Binder design against a rhodanese-like domain-containing protein

The target is a rhodanese-like domain-containing protein from Desulfobacteraceae.

Target sequence: MADWSPEARLTLESGENIAISLGEAREAFLSKEGVFLDARSSELYEGGHIRGARNLPWQAVDEHFDAVMADIPKDRLVIAYCDGEACALSKDLAIELLFRGYENVRVLINGWSIWQENQLPVAKGSQPEALQAN

Starting minibinder sequence: QYRPLRRAFDSPEGERLFEMVERGDPANMLEFLRTAGKFYGATTSPEVRAELHALKDEYLRRVRAQ

Backbone model:
């Protein structure tokens, strides 16, 4: 009955889940260590996203995966996110990334919402770094 | 069933992949995904990749049904 949770929880053999805290995600952002992947629709992404994040919409992942991920090495830290705590798109995207052979995949639960709440860097438009200076 | 996939990866690792699907155990999730990902990267066959996708979908269905 309660075996499905809004948090994207994958049980690892080591007992770790793949969630990343906001603090860790911010450090990955500032160091340029992490590649953020926005699992939301292109319309939502264009209206606002984590600065530098790429859009890989879950609903169109098969069409866009190769183009979005072409230059990202398999061992690069990738951080999937979507809207609030109830959004499962980032977990679904993380499963697909692992299935496609990406080795270092994390999920920022409540990602877009908590990023905005903490006034962290954002962008707008279809491009990751878009010209919007926020 | 899955004949192209079974032929492509006729190995103990391939047998383990099918065993994990049959069991449907959530504790095997990372092992399953990483094993499937190796096979996905090792083949260029669209037919084998489609079968890997189908097998992943079946594994997830069984995990979530429990």
């Amino acid at each position: 009955m309660a075996d499905w949770s809004p948090e994207a929880r994958l049980t690892l053999e080591s007992g770790e889940n793949i969630a990343i805290s906001l603090g860790e995600a911010r450090e990955a952002f500032l160091s340029k260590e992490g590649v953020f992947l926005d699992a939301r629709s292109s319309e939502l992404y264009e209206g606002g996203h984590i600065r530098g994040a790429r859009n890989l919409p879950w609903q169109a992942v098969d069409e866009h995966f190769d183009a979005v991920m072409a230059d990202i090495p398999k061992d690069r830290l990738v951080i999937a996110y979507c809207d609030g705590e109830a959004c499962a798109l980032s977990k679904d995207l993380a499963i697909e990334l692992l299935f496609r052979g990406y080795e270092n995949v994390r999920v920022l639960i409540n990602g877009w919402s908590i990023w905005q709440e903490n006034q962290l860097p954002v962008a707008k438009g279809s491009q990751p770094e878009a010209l919007q200076a926020n | 069933q899955y004949r192209p996939l079974r032929r492509a990866f006729d190995s103990p690792e391939g047998e383990r992949l099918f065993e994990m699907v049959e069991r449907g155990d959530p504790a095997n999730m990372l092992e399953f995904l990483r094993t499937a990902g190796k096979f996905y990267g090792a083949t260029t066959s669209p037919e084998v990749r489609a079968e890997l996708h189908a097998l992943k979908d079946e594994y997830l269905r069984r995990v979530r049904a429990q």

All structures and binding changes described here are computational predictions, not experimental observations.

Design 1 makes the edits G37A and K56Y. Computationally, the binder carrying them binds far less favorably than the starting design, which remains the current lead. Before the edits, binder G37 in helix 3 grazes target L98, F99 and G101, while binder K56 in helix 4 forms a salt bridge with target E96 and lies against F99. The variant cannot be placed reliably on the target. Tyrosine lacks the charge needed for the salt bridge, a plausible cost, but the two edits cannot be separated here.

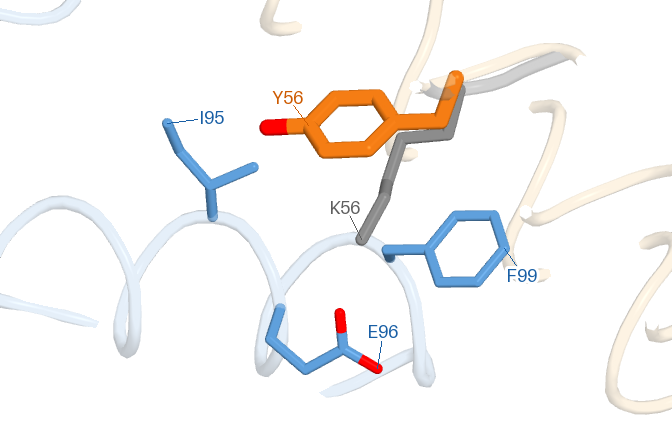
K56Y overlaid on the earlier pose near target I95, E96 and F99, with the old side chain gray, the new one orange and target residues blue. Each close-up shows one of several predicted models, with close polar atoms joined by dashes; the discussion ignores those that don't recur across predictions.

Design 2 carries L30E and K56L. With these edits, the binder is predicted to be severely impaired relative to the current lead. Binder L30, in helix 3, normally rests against target L12 and L98. Glutamate brings a charge to that greasy patch, and leucine at 56 cannot pair with target E96. Either mismatch could explain why no dependable complex emerges.

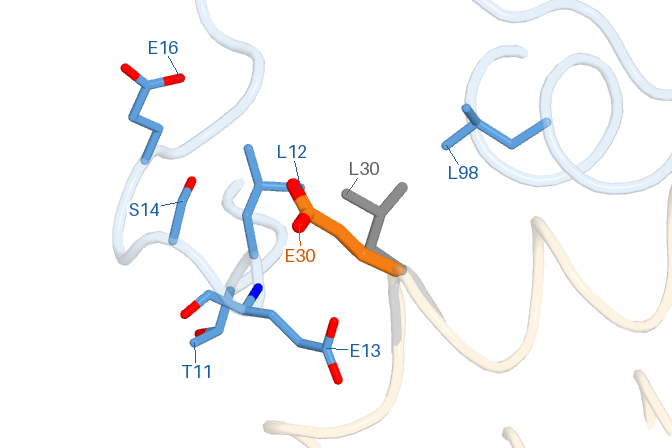
L30E overlaid on the earlier pose, with target L12, E13, S14, E16 and L98.

Design 3 introduces G14L. Owing to this edit, the modelled complex strengthens, and the design becomes the current lead. Binder position 14, in helix 2, makes no lasting contact with the target as either residue, so the interface does not explain the gain. Leucine favors a helix more than glycine does and may steady the binder's own fold.

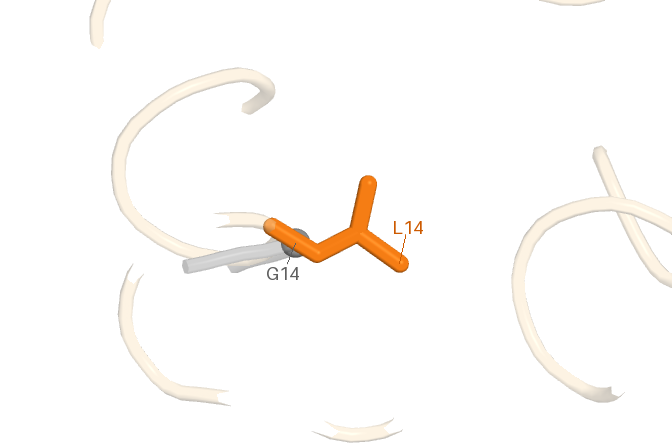
G14L, with no target residue close enough to be drawn.

Design 4 pairs A36G with D57G. Computed against the current lead, the outcome is positive for binding, and both edits are carried forward. Binder A36 in helix 3 sits against target F99, whereas the glycine only brushes it. Binder F32 now reaches F99, and binder Y40 loses its contact with that ring. Position 57, in helix 4, stays clear of the target throughout. Removing a methyl group may let F99 settle differently among its neighbors, but neither edit can be credited alone.

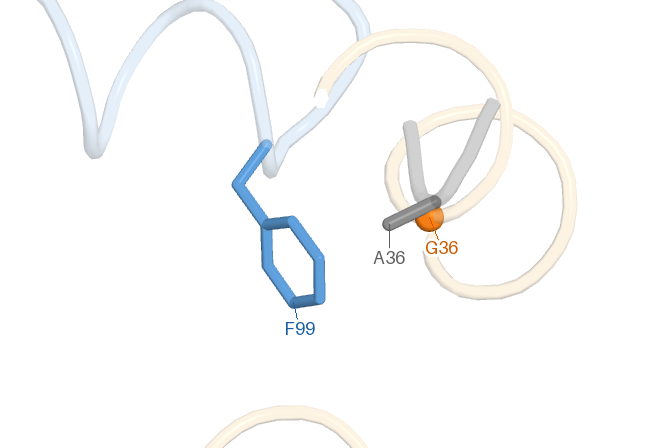
A36G beside target F99.

Design 5 combines R34Q and H53Y. Computationally, this binder performs comparably to the current lead, and neither edit is kept. Binder R34 in helix 3 has only glancing contact with target E16 and E103, which glutamine gives up. In helix 4, binder H53 hydrogen-bonds to target E96. Tyrosine retains that bond, adds one to target R100, and leans against E96, F99 and R100. The richer contacts bring no net predicted benefit, although a gain at one position could be masking a loss at the other.

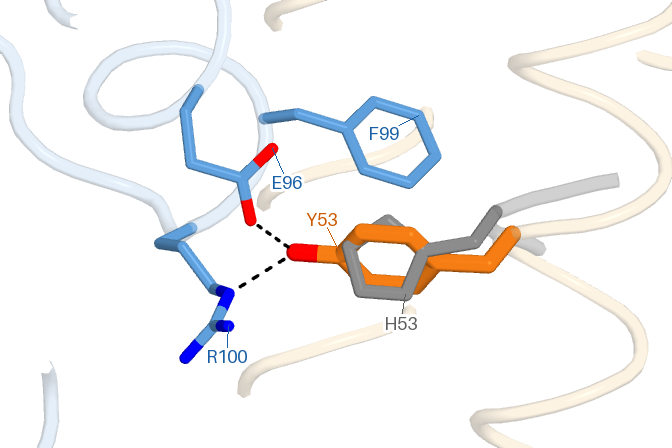
H53Y with target E96, F99 and R100.

Design 6 has the edits P26Y and K56Y. Carrying them, the binder is expected to bind much more weakly than the current lead, which stands. Binder P26, in helix 3, lies against E13 in a target loop. Tyrosine replaces this compact, rigid residue with a large ring, and the lysine that pairs with target E96 is again removed. The model finds no trustworthy arrangement of the two proteins, and either edit may be responsible.

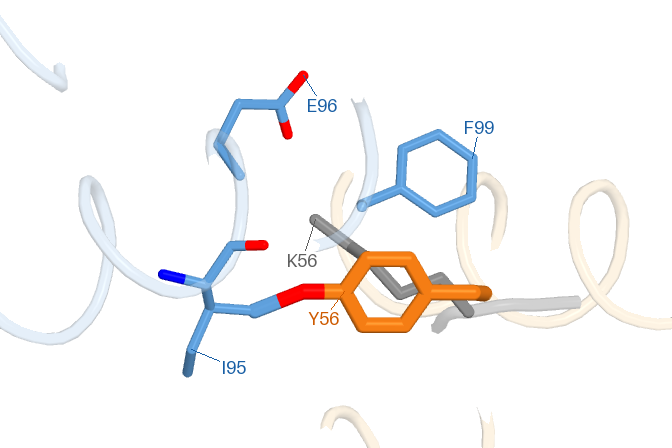
K56Y with target I95, E96 and F99.

Design 7 makes the edits L33F and L52I. Owing to the pair, the predicted complex weakens sharply, and both are dropped. Binder F33 in helix 3 touches target I95, L98 and F99, just as the leucine does, and binder I52 in helix 4 still meets F99. Elsewhere, binder H53 comes to rest against target E96, and binder L30 loses touch with target E16. These small shifts do not account for so large a loss. One inference is that this hydrophobic patch is sensitive to shape, so a broader ring or an earlier branch point can touch the same partners yet fit them poorly.

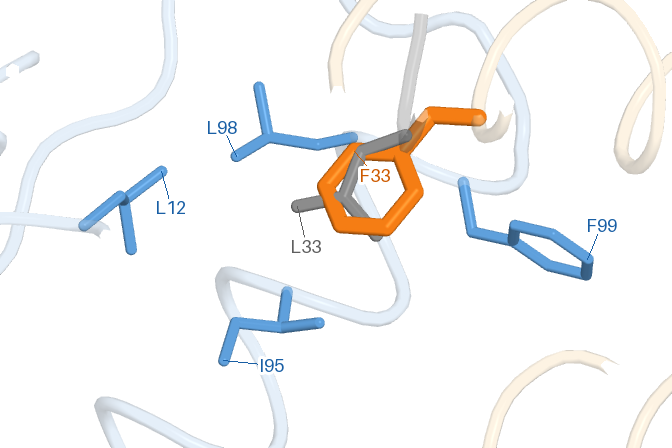
L33F with target L12, I95, L98 and F99.

Design 8 tests R3E. Computed against the current lead, the outcome is flat for binding, and the edit is not adopted. Binder position 3, in helix 1, has no stable contact with the target before or after, which is consistent with a charge reversal making little difference.

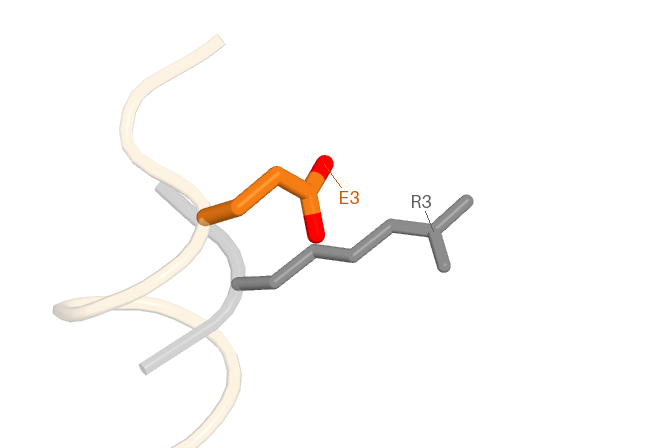
R3E, with no target residue near enough to be shown.

Design 9 introduces G37I. Computationally, the binder carrying it binds far less favorably than the current lead, so glycine stays. Binder G37 skims target L98, F99, R100 and G101, where a target helix gives way to a loop. With isoleucine, the model no longer settles on a binding mode. The proteins probably approach too closely here to accommodate a bulky side chain that branches next to the backbone.

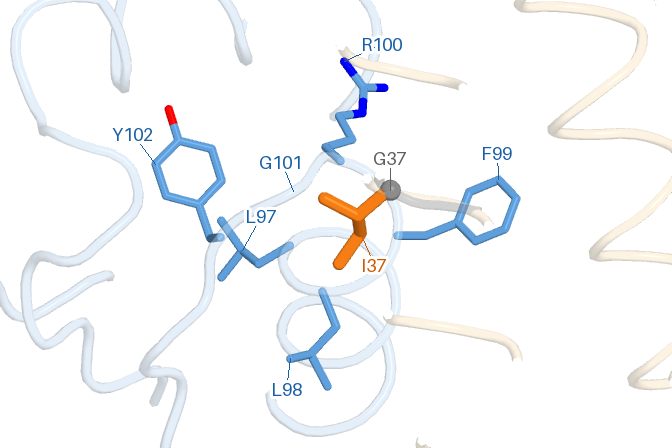
G37I overlaid on the earlier pose, with target L98, F99, R100 and G101.

Design 10 carries P26H. With this edit, the binder is greatly impaired in predicted binding relative to the current lead, and proline is retained. Binder P26 rests against target E13, but the histidine variant has no reliable placement. As the only edit, it shows that this position matters in its own right. Proline may supply a compact contact surface, a backbone constraint that helps position helix 3, or both.

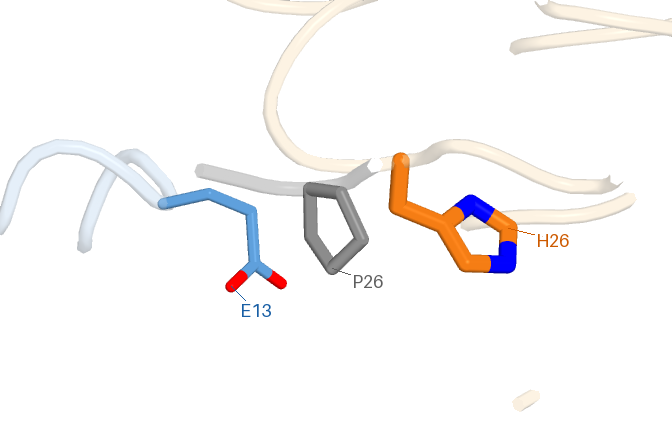
P26H beside target E13.

Design 11 combines L33I and L52E. Owing to these edits, the modelled complex weakens drastically, and the current lead stands. Binder L33 normally nestles against target I95, L98 and F99, and binder L52 helps cover F99. The variant yields no credible complex. Isoleucine reshapes the first contact, while glutamate puts a charge beside a nonpolar ring. Both are plausible liabilities, and their shares are unknown.

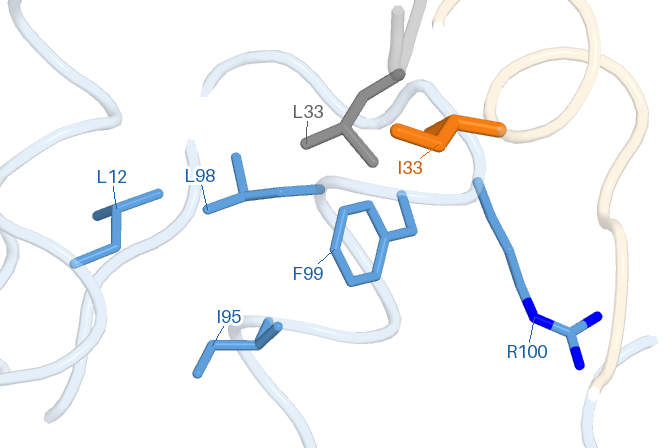
L33I with target L12, I95, L98, F99 and R100.

Design 12 makes the edit L60V. Computed against the current lead, binding is about the same, and leucine stays. Binder L60, in helix 4, only just reaches target I95, and the shorter valine makes no persistent contact. That marginal touch appears to contribute little.

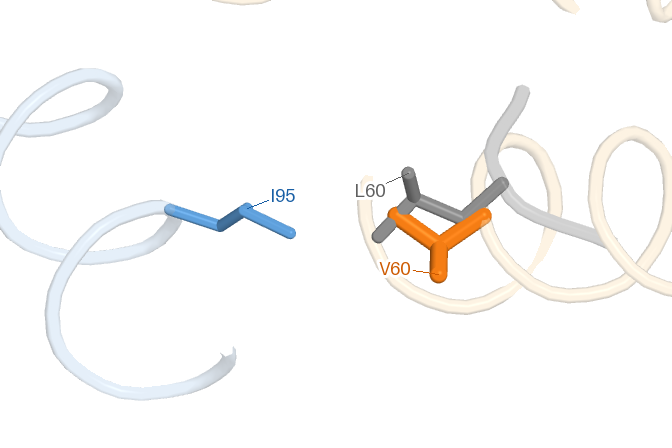
L60V near target I95.

Design 13 tests P26D. Computationally, this binder binds much less favorably than the current lead and is set aside. The proline's contact with target E13 gives way to an uncertain placement of the whole binder. Aspartate could repel that glutamate, but histidine is also poorly tolerated, so loss of the proline's shape or rigidity is the more general explanation.

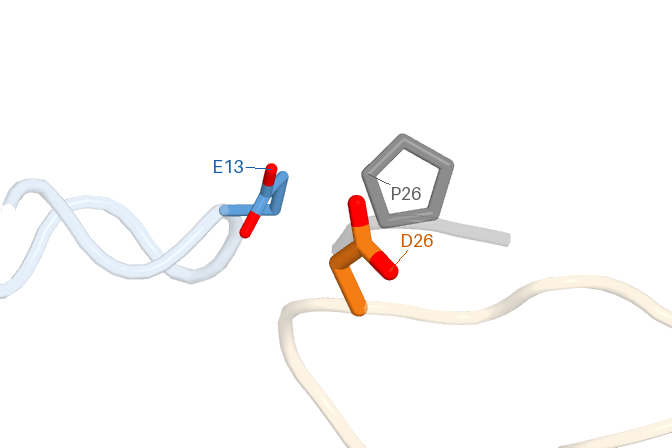
P26D overlaid on the earlier pose beside target E13.

Design 14 pairs R23S with G37A. Carrying both, the binder is predicted to be improved in binding, and it becomes the current lead. Binder position 23, in helix 2, does not engage the target as arginine or serine. At binder position 37, the glycine's faint contacts become a definite one between alanine and target F99. A methyl group may fill a space too small for isoleucine, though a contribution from R23S cannot be excluded. This casts suspicion on K56Y in design 1, with the caveat that the binder has since changed, including at neighboring position 36.

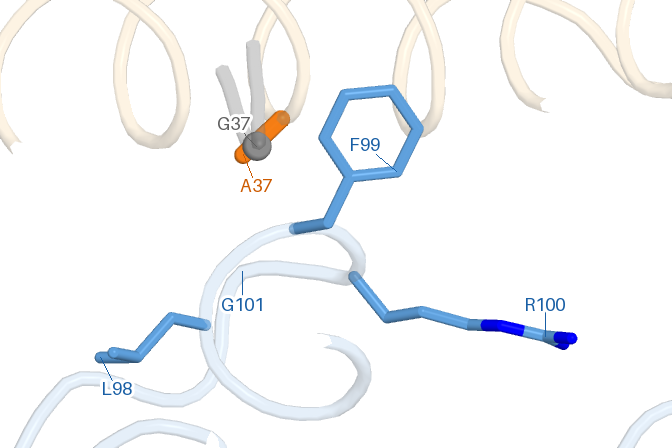
G37A with target L98, F99, R100 and G101.

Design 15 introduces A37E and H53R. Owing to the pair, the computed complex weakens greatly, and neither edit is kept. In the current lead, binder A37 and H53 both touch target F99, and H53 hydrogen-bonds to target E96. The variant cannot be docked with any certainty. Arginine could in principle pair with E96, but glutamate brings bulk and charge to a tight, nonpolar spot. That makes A37E the likelier cause, although it is not isolated.

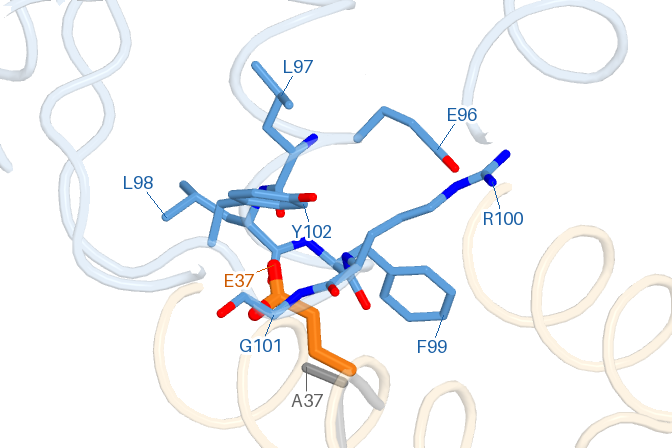
A37E overlaid on the earlier pose, with target E96, L98, F99, R100 and G101.

Design 16 combines P26A and K56Y. Computed against the current lead, the outcome is strongly negative for binding, and both edits are discarded. Binder A26 still touches target E13 and adds a backbone-to-backbone hydrogen bond with target S14. Binder Y56 lies against target I95 and F99, but the salt bridge to E96 is gone. Binder M29 also loses target L12, and binder A37 loses F99. The new contacts evidently do not make up for what is given up. Every design that replaces K56 fares badly in the predictions, though each also carries another edit.

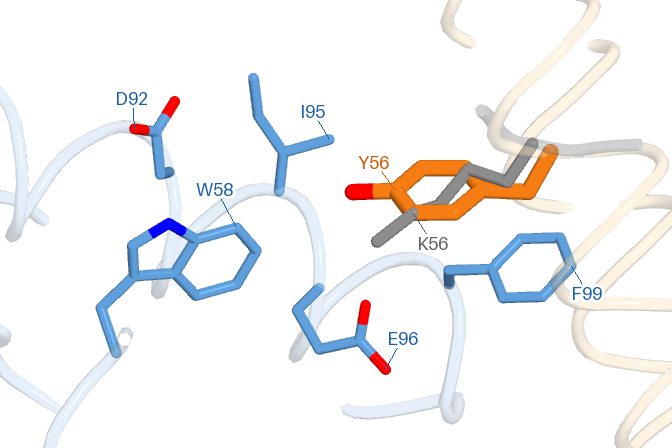
K56Y with target W58, D92, I95, E96 and F99.

Design 17 carries F32W. Computationally, it binds comparably to the current lead, which is retained. Binder position 32, in helix 3, contacts target F99 with either ring. Binder M29 trades target S14 for I95, binder L30 picks up target L98, and binder Y40 regains F99. This side of F99 seems to have room for a larger aromatic residue, without a clear reward for it.

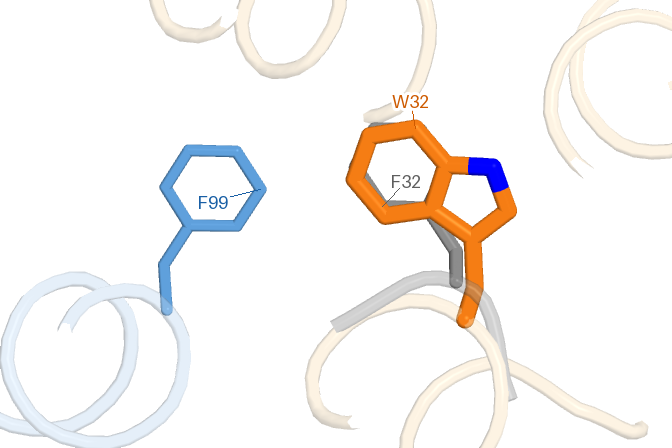
F32W beside target F99.

Design 18 makes the edit A37I. Carrying it, the binder is predicted to be severely impaired relative to the current lead, so alanine stays. Binder A37 fits against target F99, while the isoleucine variant has no dependable bound arrangement. This echoes design 9 and supports a tight size limit at this position.

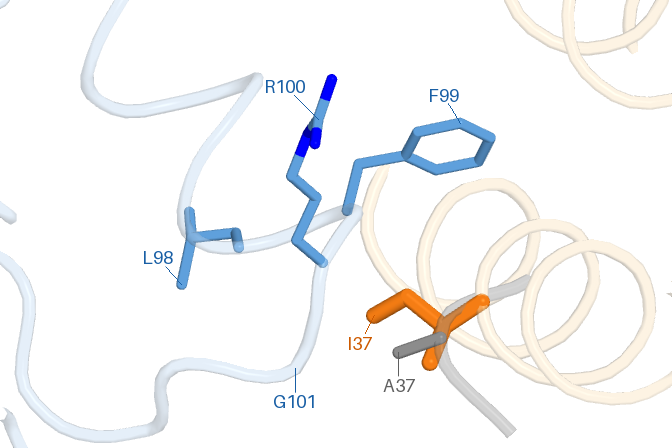
A37I with target L98, F99, R100 and G101.

The best design overall is design 14, which carries G14L, R23S, A36G, G37A and D57G. It is predicted to bind far better than the starting design, and its interface is modelled with confidence.

Final minibinder sequence: QYRPLRRAFDSPELERLFEMVESGDPANMLEFLRTGAKFYGATTSPEVRAELHALKGEYLRRVRAQ

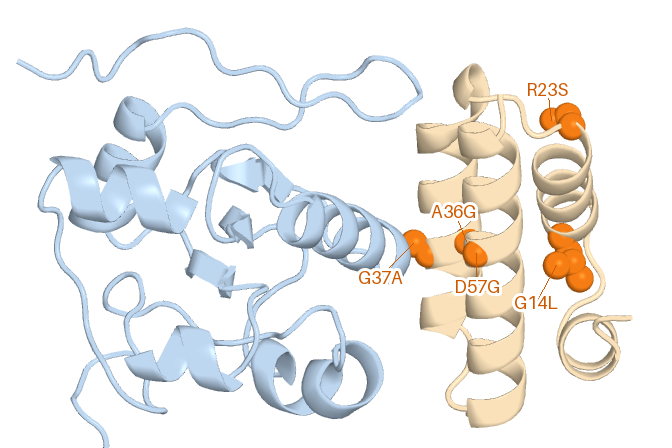
The whole final complex, with the target pale blue, the binder pale orange and side chains that differ from the start as orange spheres.

The predictions favor a binder that encloses target F99 in a closely fitted, largely nonpolar pocket. Binder F32, L33, A37, L52, H53 and K56 all meet this ring, and L33 extends the contact to target I95 and L98. Position 32 accepts phenylalanine or tryptophan. Leucine is the best-supported choice at 33 and 52, although these were only changed together. Position 37 needs a very small residue, with alanine in the best design and glycine beside it at 36.

Around that core, the predictions favor polar partners for the target's charges. Binder K56 forms a salt bridge with target E96, and H53 hydrogen-bonds to the same residue, with tyrosine apparently a workable alternative at 53. Binder Y40 hydrogen-bonds to target R100. Along the target loop containing L12, E13, S14 and E16, the favored binder has proline at 26 and hydrophobic M29 and L30. Binder V63 and R64 also meet target E13, with R64 forming a salt bridge there despite lying near the like charge of target K91.

The changes to avoid, on these predictions, are bulk at binder position 37, replacement of P26 and, less cleanly isolated, loss of K56 or acidic residues at 30, 37 and 52. Extra contacts alone do not ensure better computed binding, while a helix-favoring residue away from the interface, such as binder L14, can improve it.